# Designing a minibinder against a sigma-70 region 4 domain protein

The target is an RNA polymerase sigma-70 region 4 domain-containing protein from Campylobacterales: MNYRKEVRSLIEKLVGDLKEEEALIEALKRKLTKKEFKVFVAQGNGLSKEDIAKEVRIELDRVEEVLKALKKKINQEKIKKELCE

The starting design is a 93-residue minibinder: QSEEEQLEILLYIIFLMEQIPKYKKKVLETIENVPEEEYDDASFEIIDEFNEAVNEQEKDNDELDDLQDEFVEFIPDIFEQAKRRKRRRRQQQ

Folding the sequences together gives this model.
């Protein structure tokens, strides 16, 4: 899984450059809840929503809600500044 | 079922029992002291501070991690309810 590629796919408007992979991972871990980060990683590894629910141990209908929440959070200007150099 | 795992869960519970009321109080104080138009920014900052505090614990438990998400989702609802109450009071005057 490539964290920079996955984050870039979620951001609607990116100004500047994303942090290097290791620093980006640390920023994501600080800004996302633990379940949001686990769902983000599982999606980036190509898991289906059913498999995400099983791996992260959340209800299936919660997976889509978590994905929408983390996408909304990542697109906030204050969060983008933490994800960029 | 190790004793070390049970201790880690207990410490995580104790931590959350301390942090959740602390941040709930901060939300309520913010509602009283901050103008309504600043509620969205204040909500974001409170959520951000809470998440950083919880995430620093480096603990992992399904039920307690779910509690983190539930509380984080509840904070914006509290602020929205406060906005609605202030609008109703102004309309009733």
């Amino acid at each position: 899984m490539n964290y920079r590629k996955e984050v870039r796919s979620l951001i609607e408007k990116l100004v500047g450059d994303l942090k290097e992979e290791e620093a980006l991972i640390e920023a994501l871990k600080r800004k996302l809840t633990k379940k949001e980060f686990k769902v983000f990683v599982a999606q980036g590894n190509g898991l289906s929503k059913e498999d995400i629910a099983k791996e992260v141990r959340i209800e299936l209908d919660r997976v889509e809600e978590v994905l929408k929440a983390l996408k909304k959070k990542i697109n906030q200007e204050k969060i983008k500044k933490e994800l960029c150099e | 079922q190790s004793e070390e795992e049970q201790l880690e869960i207990l410490l995580y519970i104790i931590f959350l029992m301390e942090q959740i009321p602390k941040y709930k109080k901060k939300v309520l104080e913010t509602i009283e002291n901050v103008p309504e138009e600043e509620y969205d920014d204040a909500s974001f900052e409170i959520i951000d501070e809470f998440n950083e505090a919880v995430n620093e614990q480096e603990k992992d438990n399904d039920e307690l991690d779910d509690l983190q998400d539930e509380f984080v989702e509840f904070i914006p609802d509290i602020f929205e309810q406060a906005k609605r109450r202030k609008r109703r009071r102004r309309q009733q005057q």

The site is mostly helical and rich in lysine and arginine. It includes the target stretch from Lys29 to Lys38, along with Arg57, Arg62, Lys73, Gln76, Lys78 and Ile79. The binder faces it with helices 2 and 3 and the loop between them.

All structures and binding outcomes here come from computation, with nothing measured. Each mutant is compared with the parent sequence, meaning the best design so far.

## 1. Position 44

Asparagine in place of Phe44 is predicted to be beneficial. The helix 2 phenylalanine rests against target Gln76, Lys78 and Ile79, whereas asparagine touches only Gln76. Binder Asp48 also loses its salt bridge to target Lys31. Contacts alone do not explain the gain, though a small polar group may suit this largely polar patch. Asn44 is carried forward.

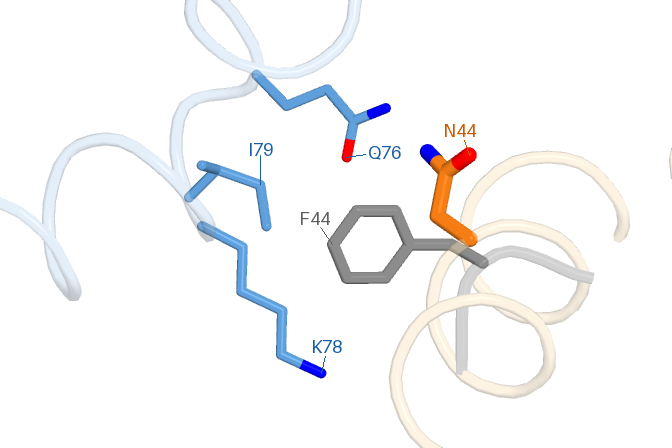
Asparagine in place of Phe44 beside target Gln76, Lys78 and Ile79, with the old side chain gray, the new one orange and target residues blue. Each close-up shows one of several predicted models, with close polar atoms joined by dashes; a bond that most other predictions lack is treated as absent in the text.

## 2. Position 59

Histidine in place of Lys59 is predicted to be neutral. This loop residue hydrogen-bonds to target Lys34 through its backbone, which histidine does equally well. The parent sequence stands.

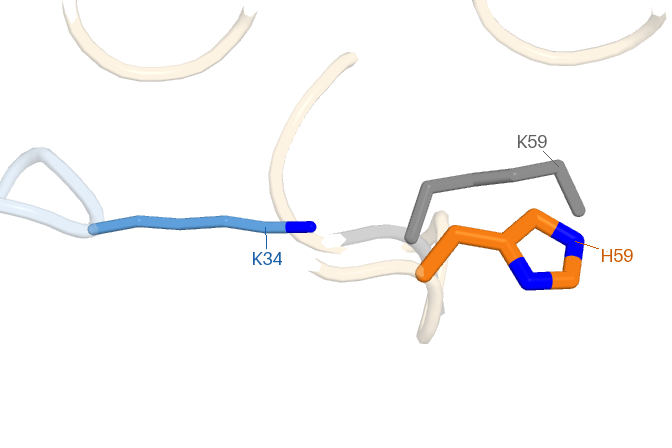
Histidine in place of Lys59, near target Lys34.

## 3. Positions 68 and 69

Isoleucine in place of Gln68, with glycine in place of Asp69, is predicted to be strongly deleterious. These helix 3 residues originally lie against target Thr33 and hydrogen-bond to the Lys34 backbone and Thr33, respectively. Neither new residue has a polar side chain, and both only graze the target. Binder Asn55 also loses two hydrogen bonds, and new salt bridges elsewhere apparently cannot compensate.

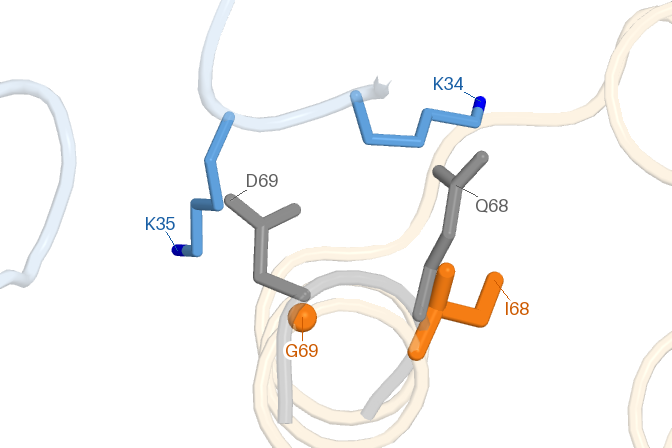
Isoleucine in place of Gln68 and glycine in place of Asp69 near target Lys34 and Lys35, with the old binder overlaid on the new pose.

## 4. Positions 44, 60 and 62

Histidine in place of Asn44, tyrosine in place of Asp60 and glutamate in place of Asp62 are together predicted to destabilize the complex severely. No reliable binding arrangement emerges. In the parent sequence, Asp60 pairs with target Lys38, and Asp62 with target Lys35 and Arg57. Removing one charge and extending another may upset this network, but the replacements cannot be judged separately.

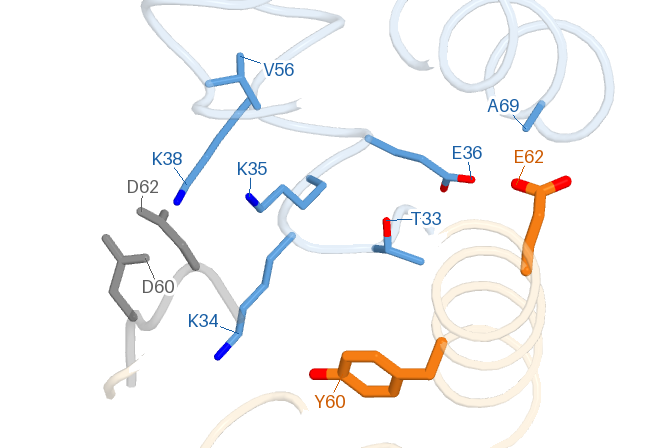
Tyrosine in place of Asp60 and glutamate in place of Asp62, overlaid on the earlier pose near target Lys34, Lys35 and Lys38.

## 5. Positions 48, 51 and 70

This mutant has asparagine in place of Asp48, aspartate in place of Asn51 and aspartate in place of Glu70, and is predicted to stabilize the complex. Position 48, previously making only glancing contacts, now hydrogen-bonds to target Gln76. Position 51 trades a hydrogen bond to the target Lys31 backbone for a salt bridge with Lys73, despite the nearby negative Glu36. Position 70 goes from no stable contact to brushing target Arg62. The new polar pairings plausibly account for the gain, and all three replacements are kept.

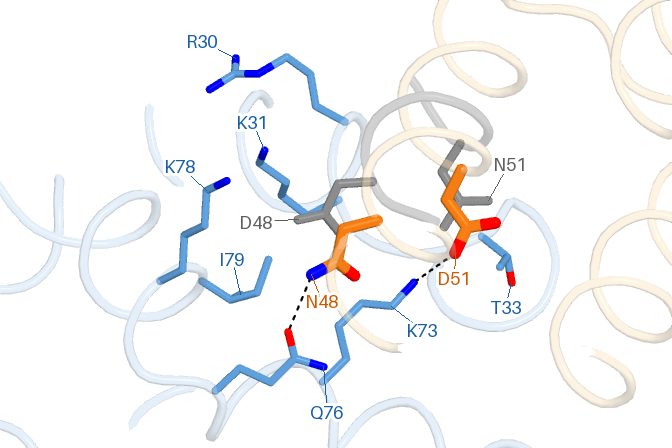
Aspartate in place of Asn51 and asparagine in place of Asp48, near target Lys31, Lys73 and Gln76.

## 6. Positions 58 and 68

With tryptophan in place of both Glu58 and Gln68, the predicted effect is strongly deleterious. Loop position 58 loses its faint contact with target Lys34. Trp68 lies against target Thr33 and Lys34 but lacks glutamine's hydrogen bond to the target backbone. Binder Asp60 and Asp62 also lose their bridges to target Lys38 and Lys35, suggesting that the added bulk disturbs neighboring pairs.

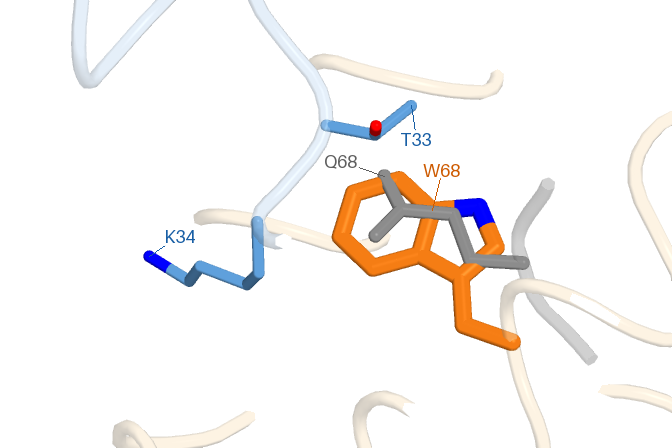
Tryptophan in place of Gln68, beside target Thr33 and Lys34.

## 7. Positions 44, 52 and 54

Glutamine in place of Asn44, aspartate in place of Glu52 and threonine in place of Val54 are jointly predicted to be deleterious. The first two preserve contacts with target Gln76 and Lys31, while Thr54 loses a marginal one with Lys34. The cost may lie elsewhere: despite some new helix 3 contacts, binder Asn55, Lys59 and Asp62 lose bonds to target Lys29, Lys34 and Lys35, respectively.

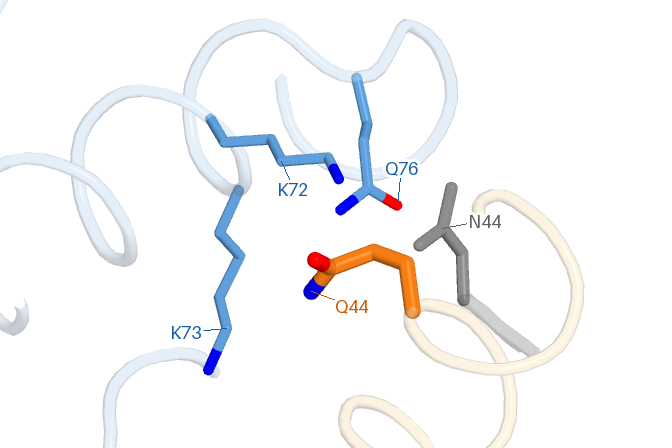
Glutamine in place of Asn44, near target Lys72, Lys73 and Gln76.

## 8. Positions 59, 65 and 68

Combining isoleucine in place of Lys59, tyrosine in place of Asp65 and asparagine in place of Gln68 is predicted to destabilize the complex. Ile59 loses the backbone bond to target Lys34. Tyr65 contacts target Lys35 and Ile58, but offers Lys38 only a hydrogen bond where aspartate makes a salt bridge. Asn68 holds no lasting contact, perhaps because it is shorter than glutamine.

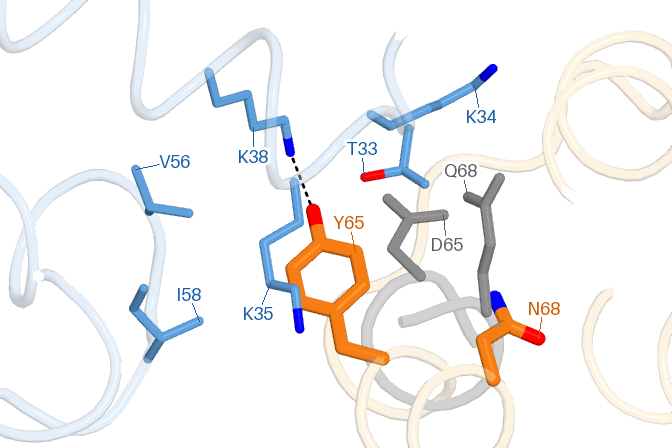
Tyrosine in place of Asp65 and asparagine in place of Gln68, near target Thr33, Lys34, Lys35, Lys38 and Ile58.

## 9. Positions 52 and 68

Tyrosine in place of both Glu52 and Gln68 is predicted to be highly deleterious. The mutant has no dependable docked position. It gives up the carboxylate that pairs with target Lys31 and the amide that reaches the Lys34 backbone, and aromatic rings are probably poor substitutes.

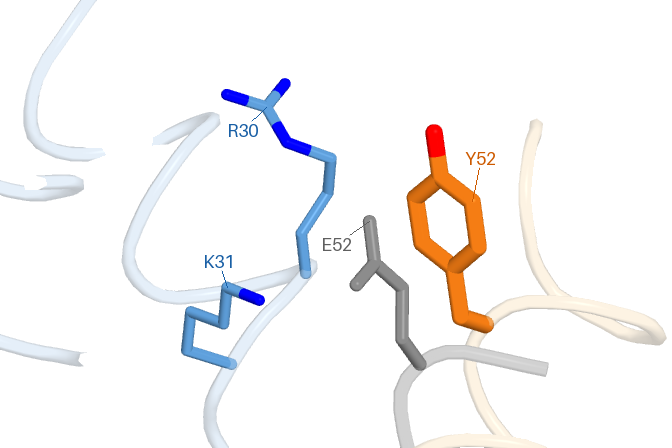
Tyrosine in place of Glu52, near target Arg30 and Lys31.

## 10. Positions 44 and 59

Glutamine in place of Asn44, paired with glutamate in place of Lys59, is predicted to destabilize the complex greatly. Gln44 gains a hydrogen bond to target Gln76 and touches Lys72. However, Glu59 loses the backbone bond to target Lys34, and binder Asp62 and Asp69 lose bonds to target Lys35 and Thr33. Extra negative charge does not necessarily help, even against a basic surface.

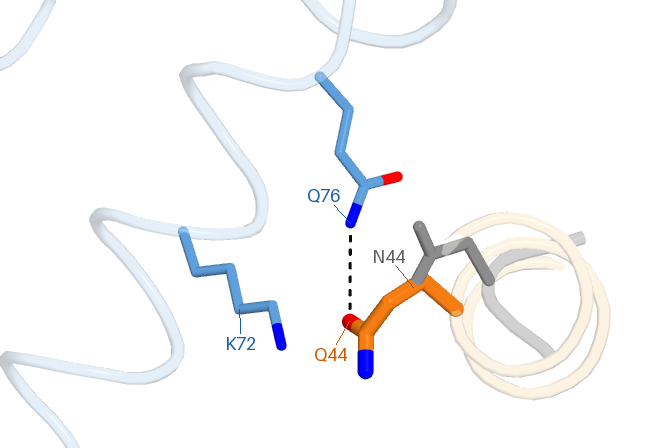
Glutamine in place of Asn44, beside target Lys72 and Gln76.

## 11. Positions 62, 66 and 70

Asparagine in place of Asp62, valine in place of Asp66 and glutamate in place of Asp70 make a mutant predicted to be severely deleterious. Its placement on the target is uncertain. The first two replacements remove both carboxylates paired with target Lys35, one also shared with Arg57. That seems a likelier cause than lengthening the marginal residue 70.

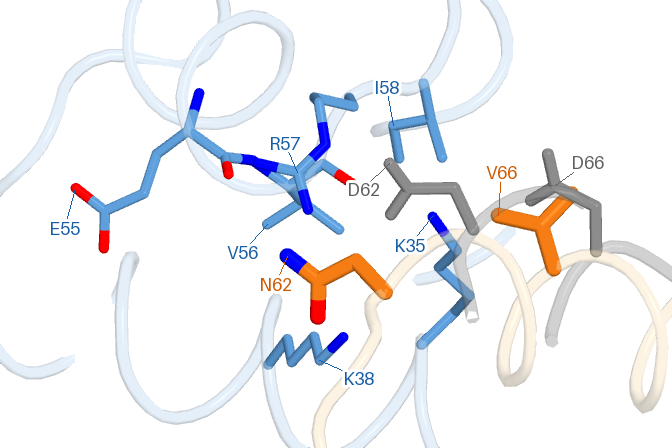
Asparagine in place of Asp62 and valine in place of Asp66, overlaid on the earlier pose near target Lys35, Lys38 and Arg57.

## 12. Positions 52, 59 and 68

Tryptophan in place of both Glu52 and Lys59, plus tyrosine in place of Gln68, is predicted to be strongly destabilizing. The binder docks differently. Trp52 abandons the salt bridge to target Lys31, lying against Lys29, Thr33, Lys34 and Phe37 and hydrogen-bonding to the backbone at Lys29 and Leu32. Trp59 and Tyr68 both lose their bonds to target Lys34. One well-packed ring apparently cannot replace the original polar contacts.

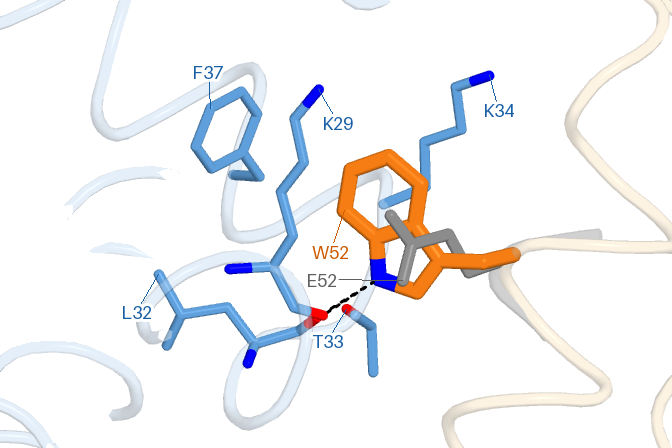
Tryptophan in place of Glu52 near target Lys29, Leu32, Thr33, Lys34 and Phe37, with the old binder overlaid on the new pose.

## 13. Positions 45 and 59

Aspartate in place of Glu45, with valine in place of Lys59, is predicted to be beneficial. Asp45 retains the salt bridge to target Lys78, and Val59 retains the backbone bond to Lys34. That lysine also gains a backbone hydrogen bond from binder Gln57 and a salt bridge from binder Asp60. The loop may fit better, although neither replacement can be credited alone. Both enter the parent sequence.

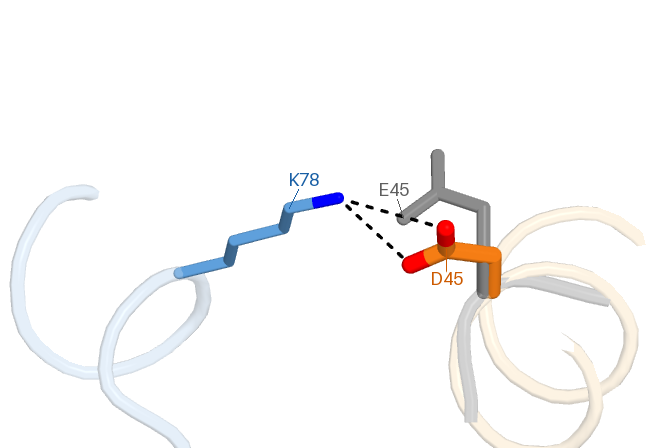
Aspartate in place of Glu45, beside target Lys78.

## 14. Positions 62, 65 and 69

Arginine in place of Asp62, histidine in place of Asp65 and leucine in place of Asp69 are predicted to be strongly deleterious together. The new arginine pairs with target Glu59, forfeiting bridges to Lys35 and Arg57. His65 keeps its packing but loses the bridge to target Lys38. Leu69 exchanges the hydrogen bond to target Thr33 for packing against Arg62 and Val66. Stripping three acids from helix 3 probably leaves this basic surface poorly matched.

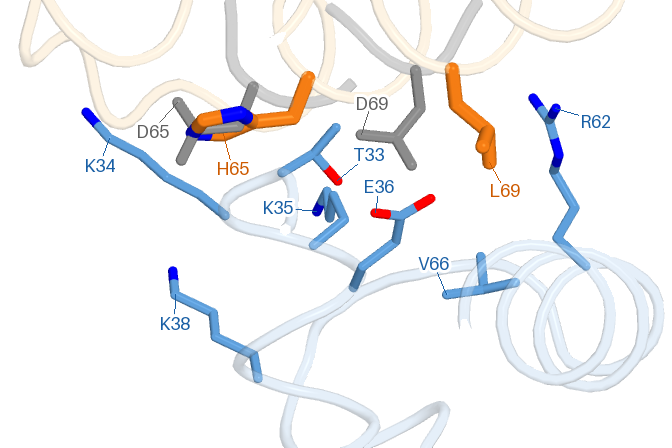
Leucine in place of Asp69 and histidine in place of Asp65, near target Thr33, Lys35, Lys38, Arg62 and Val66.

## 15. Position 51

Glutamate in place of Asp51 is predicted to destabilize the complex sharply. The longer acid still pairs with target Lys73, while touching Thr33 and sitting near Glu36. Binder Asn55 loses hydrogen bonds to the target backbone at Lys29 and Arg30, and binder Asp60 loses its bridge to target Lys34. One extra methylene seems enough to shift the surrounding network.

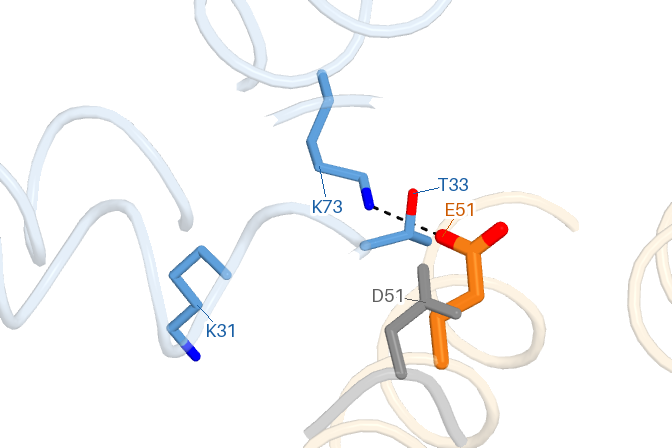
Glutamate in place of Asp51, near target Lys31, Thr33 and Lys73.

## 16. Positions 52 and 70

For tryptophan in place of Glu52 and glutamine in place of Asp70, the prediction is strongly deleterious. Gln70 loses a weak contact with target Arg62. The binder again changes pose, with Trp52 leaving target Lys31 for the surface around Lys29 and Phe37. Since Gln68 is retained this time, the recurring shift points toward the tryptophan.

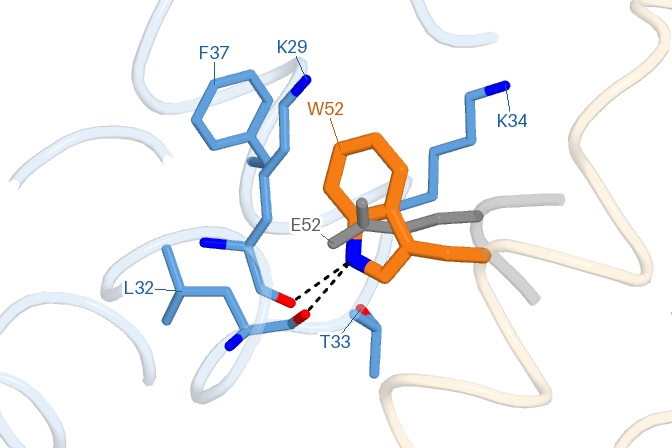
Tryptophan in place of Glu52 beside target Lys29, Leu32, Thr33, Lys34 and Phe37, with the old binder overlaid on the new pose.

## 17. Position 57

Serine in place of Gln57 is predicted to be deleterious. Its backbone still bonds to target Lys34, but binder Asp60 loses its bridge to that lysine. The glutamine side chain may help shape the loop.

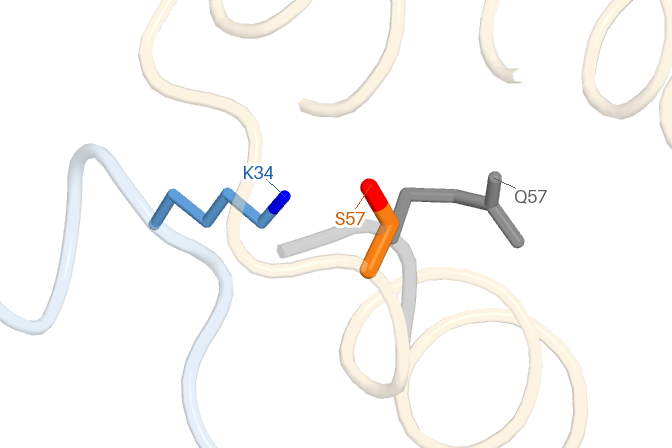
Serine in place of Gln57, near target Lys34.

## What the target wants from a binder

The best design is mutant 13, which carries Asn44, Asp45, Asn48, Asp51, Val59 and Asp70: QSEEEQLEILLYIIFLMEQIPKYKKKVLETIENVPEEEYDDASNDIINEFDEAVNEQEVDNDELDDLQDDFVEFIPDIFEQAKRRKRRRRQQQ

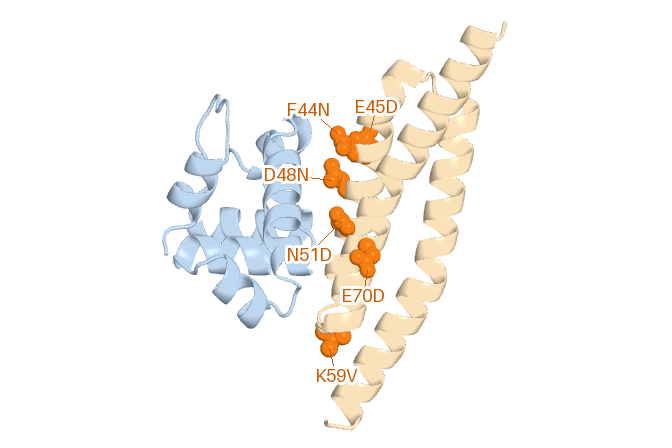
The final complex, with the target pale blue, the binder pale orange and side chains that differ from the start as orange spheres.

Its modelled interface is confident, and it is predicted to bind far better than the starting design.

The predictions favor acids positioned to meet the target's basic residues. On helix 2, binder Asp45, Asp51 and Glu52 pair with target Lys78, Lys73 and Lys31. In the loop and helix 3, binder Asp60, Asp62, Asp65 and Asp66 engage target Lys34, Lys35, Lys38 and Arg57, and binder Glu73 meets target Arg62. Length matters as well as charge, with aspartate clearly preferred to glutamate at binder position 51.

Hydrogen bonds complete the modelled interface. Binder Asn55 and Gln68 reach the target backbone, binder Asp69 holds target Thr33, and binder asparagines 44 and 48 sit by target Gln76. Loop positions 57 and 59 bond to target Lys34 through their backbones, yet their side chains still appear to matter. Glutamine is favored over serine at 57, while lysine, histidine and valine are all accommodated at 59.

The predictions argue against aromatic rings at binder position 52, against replacing Gln68, and against removing the helix 3 acids, although these changes appear only in combinations. Overall, they favor an intact polar network over added hydrophobic bulk.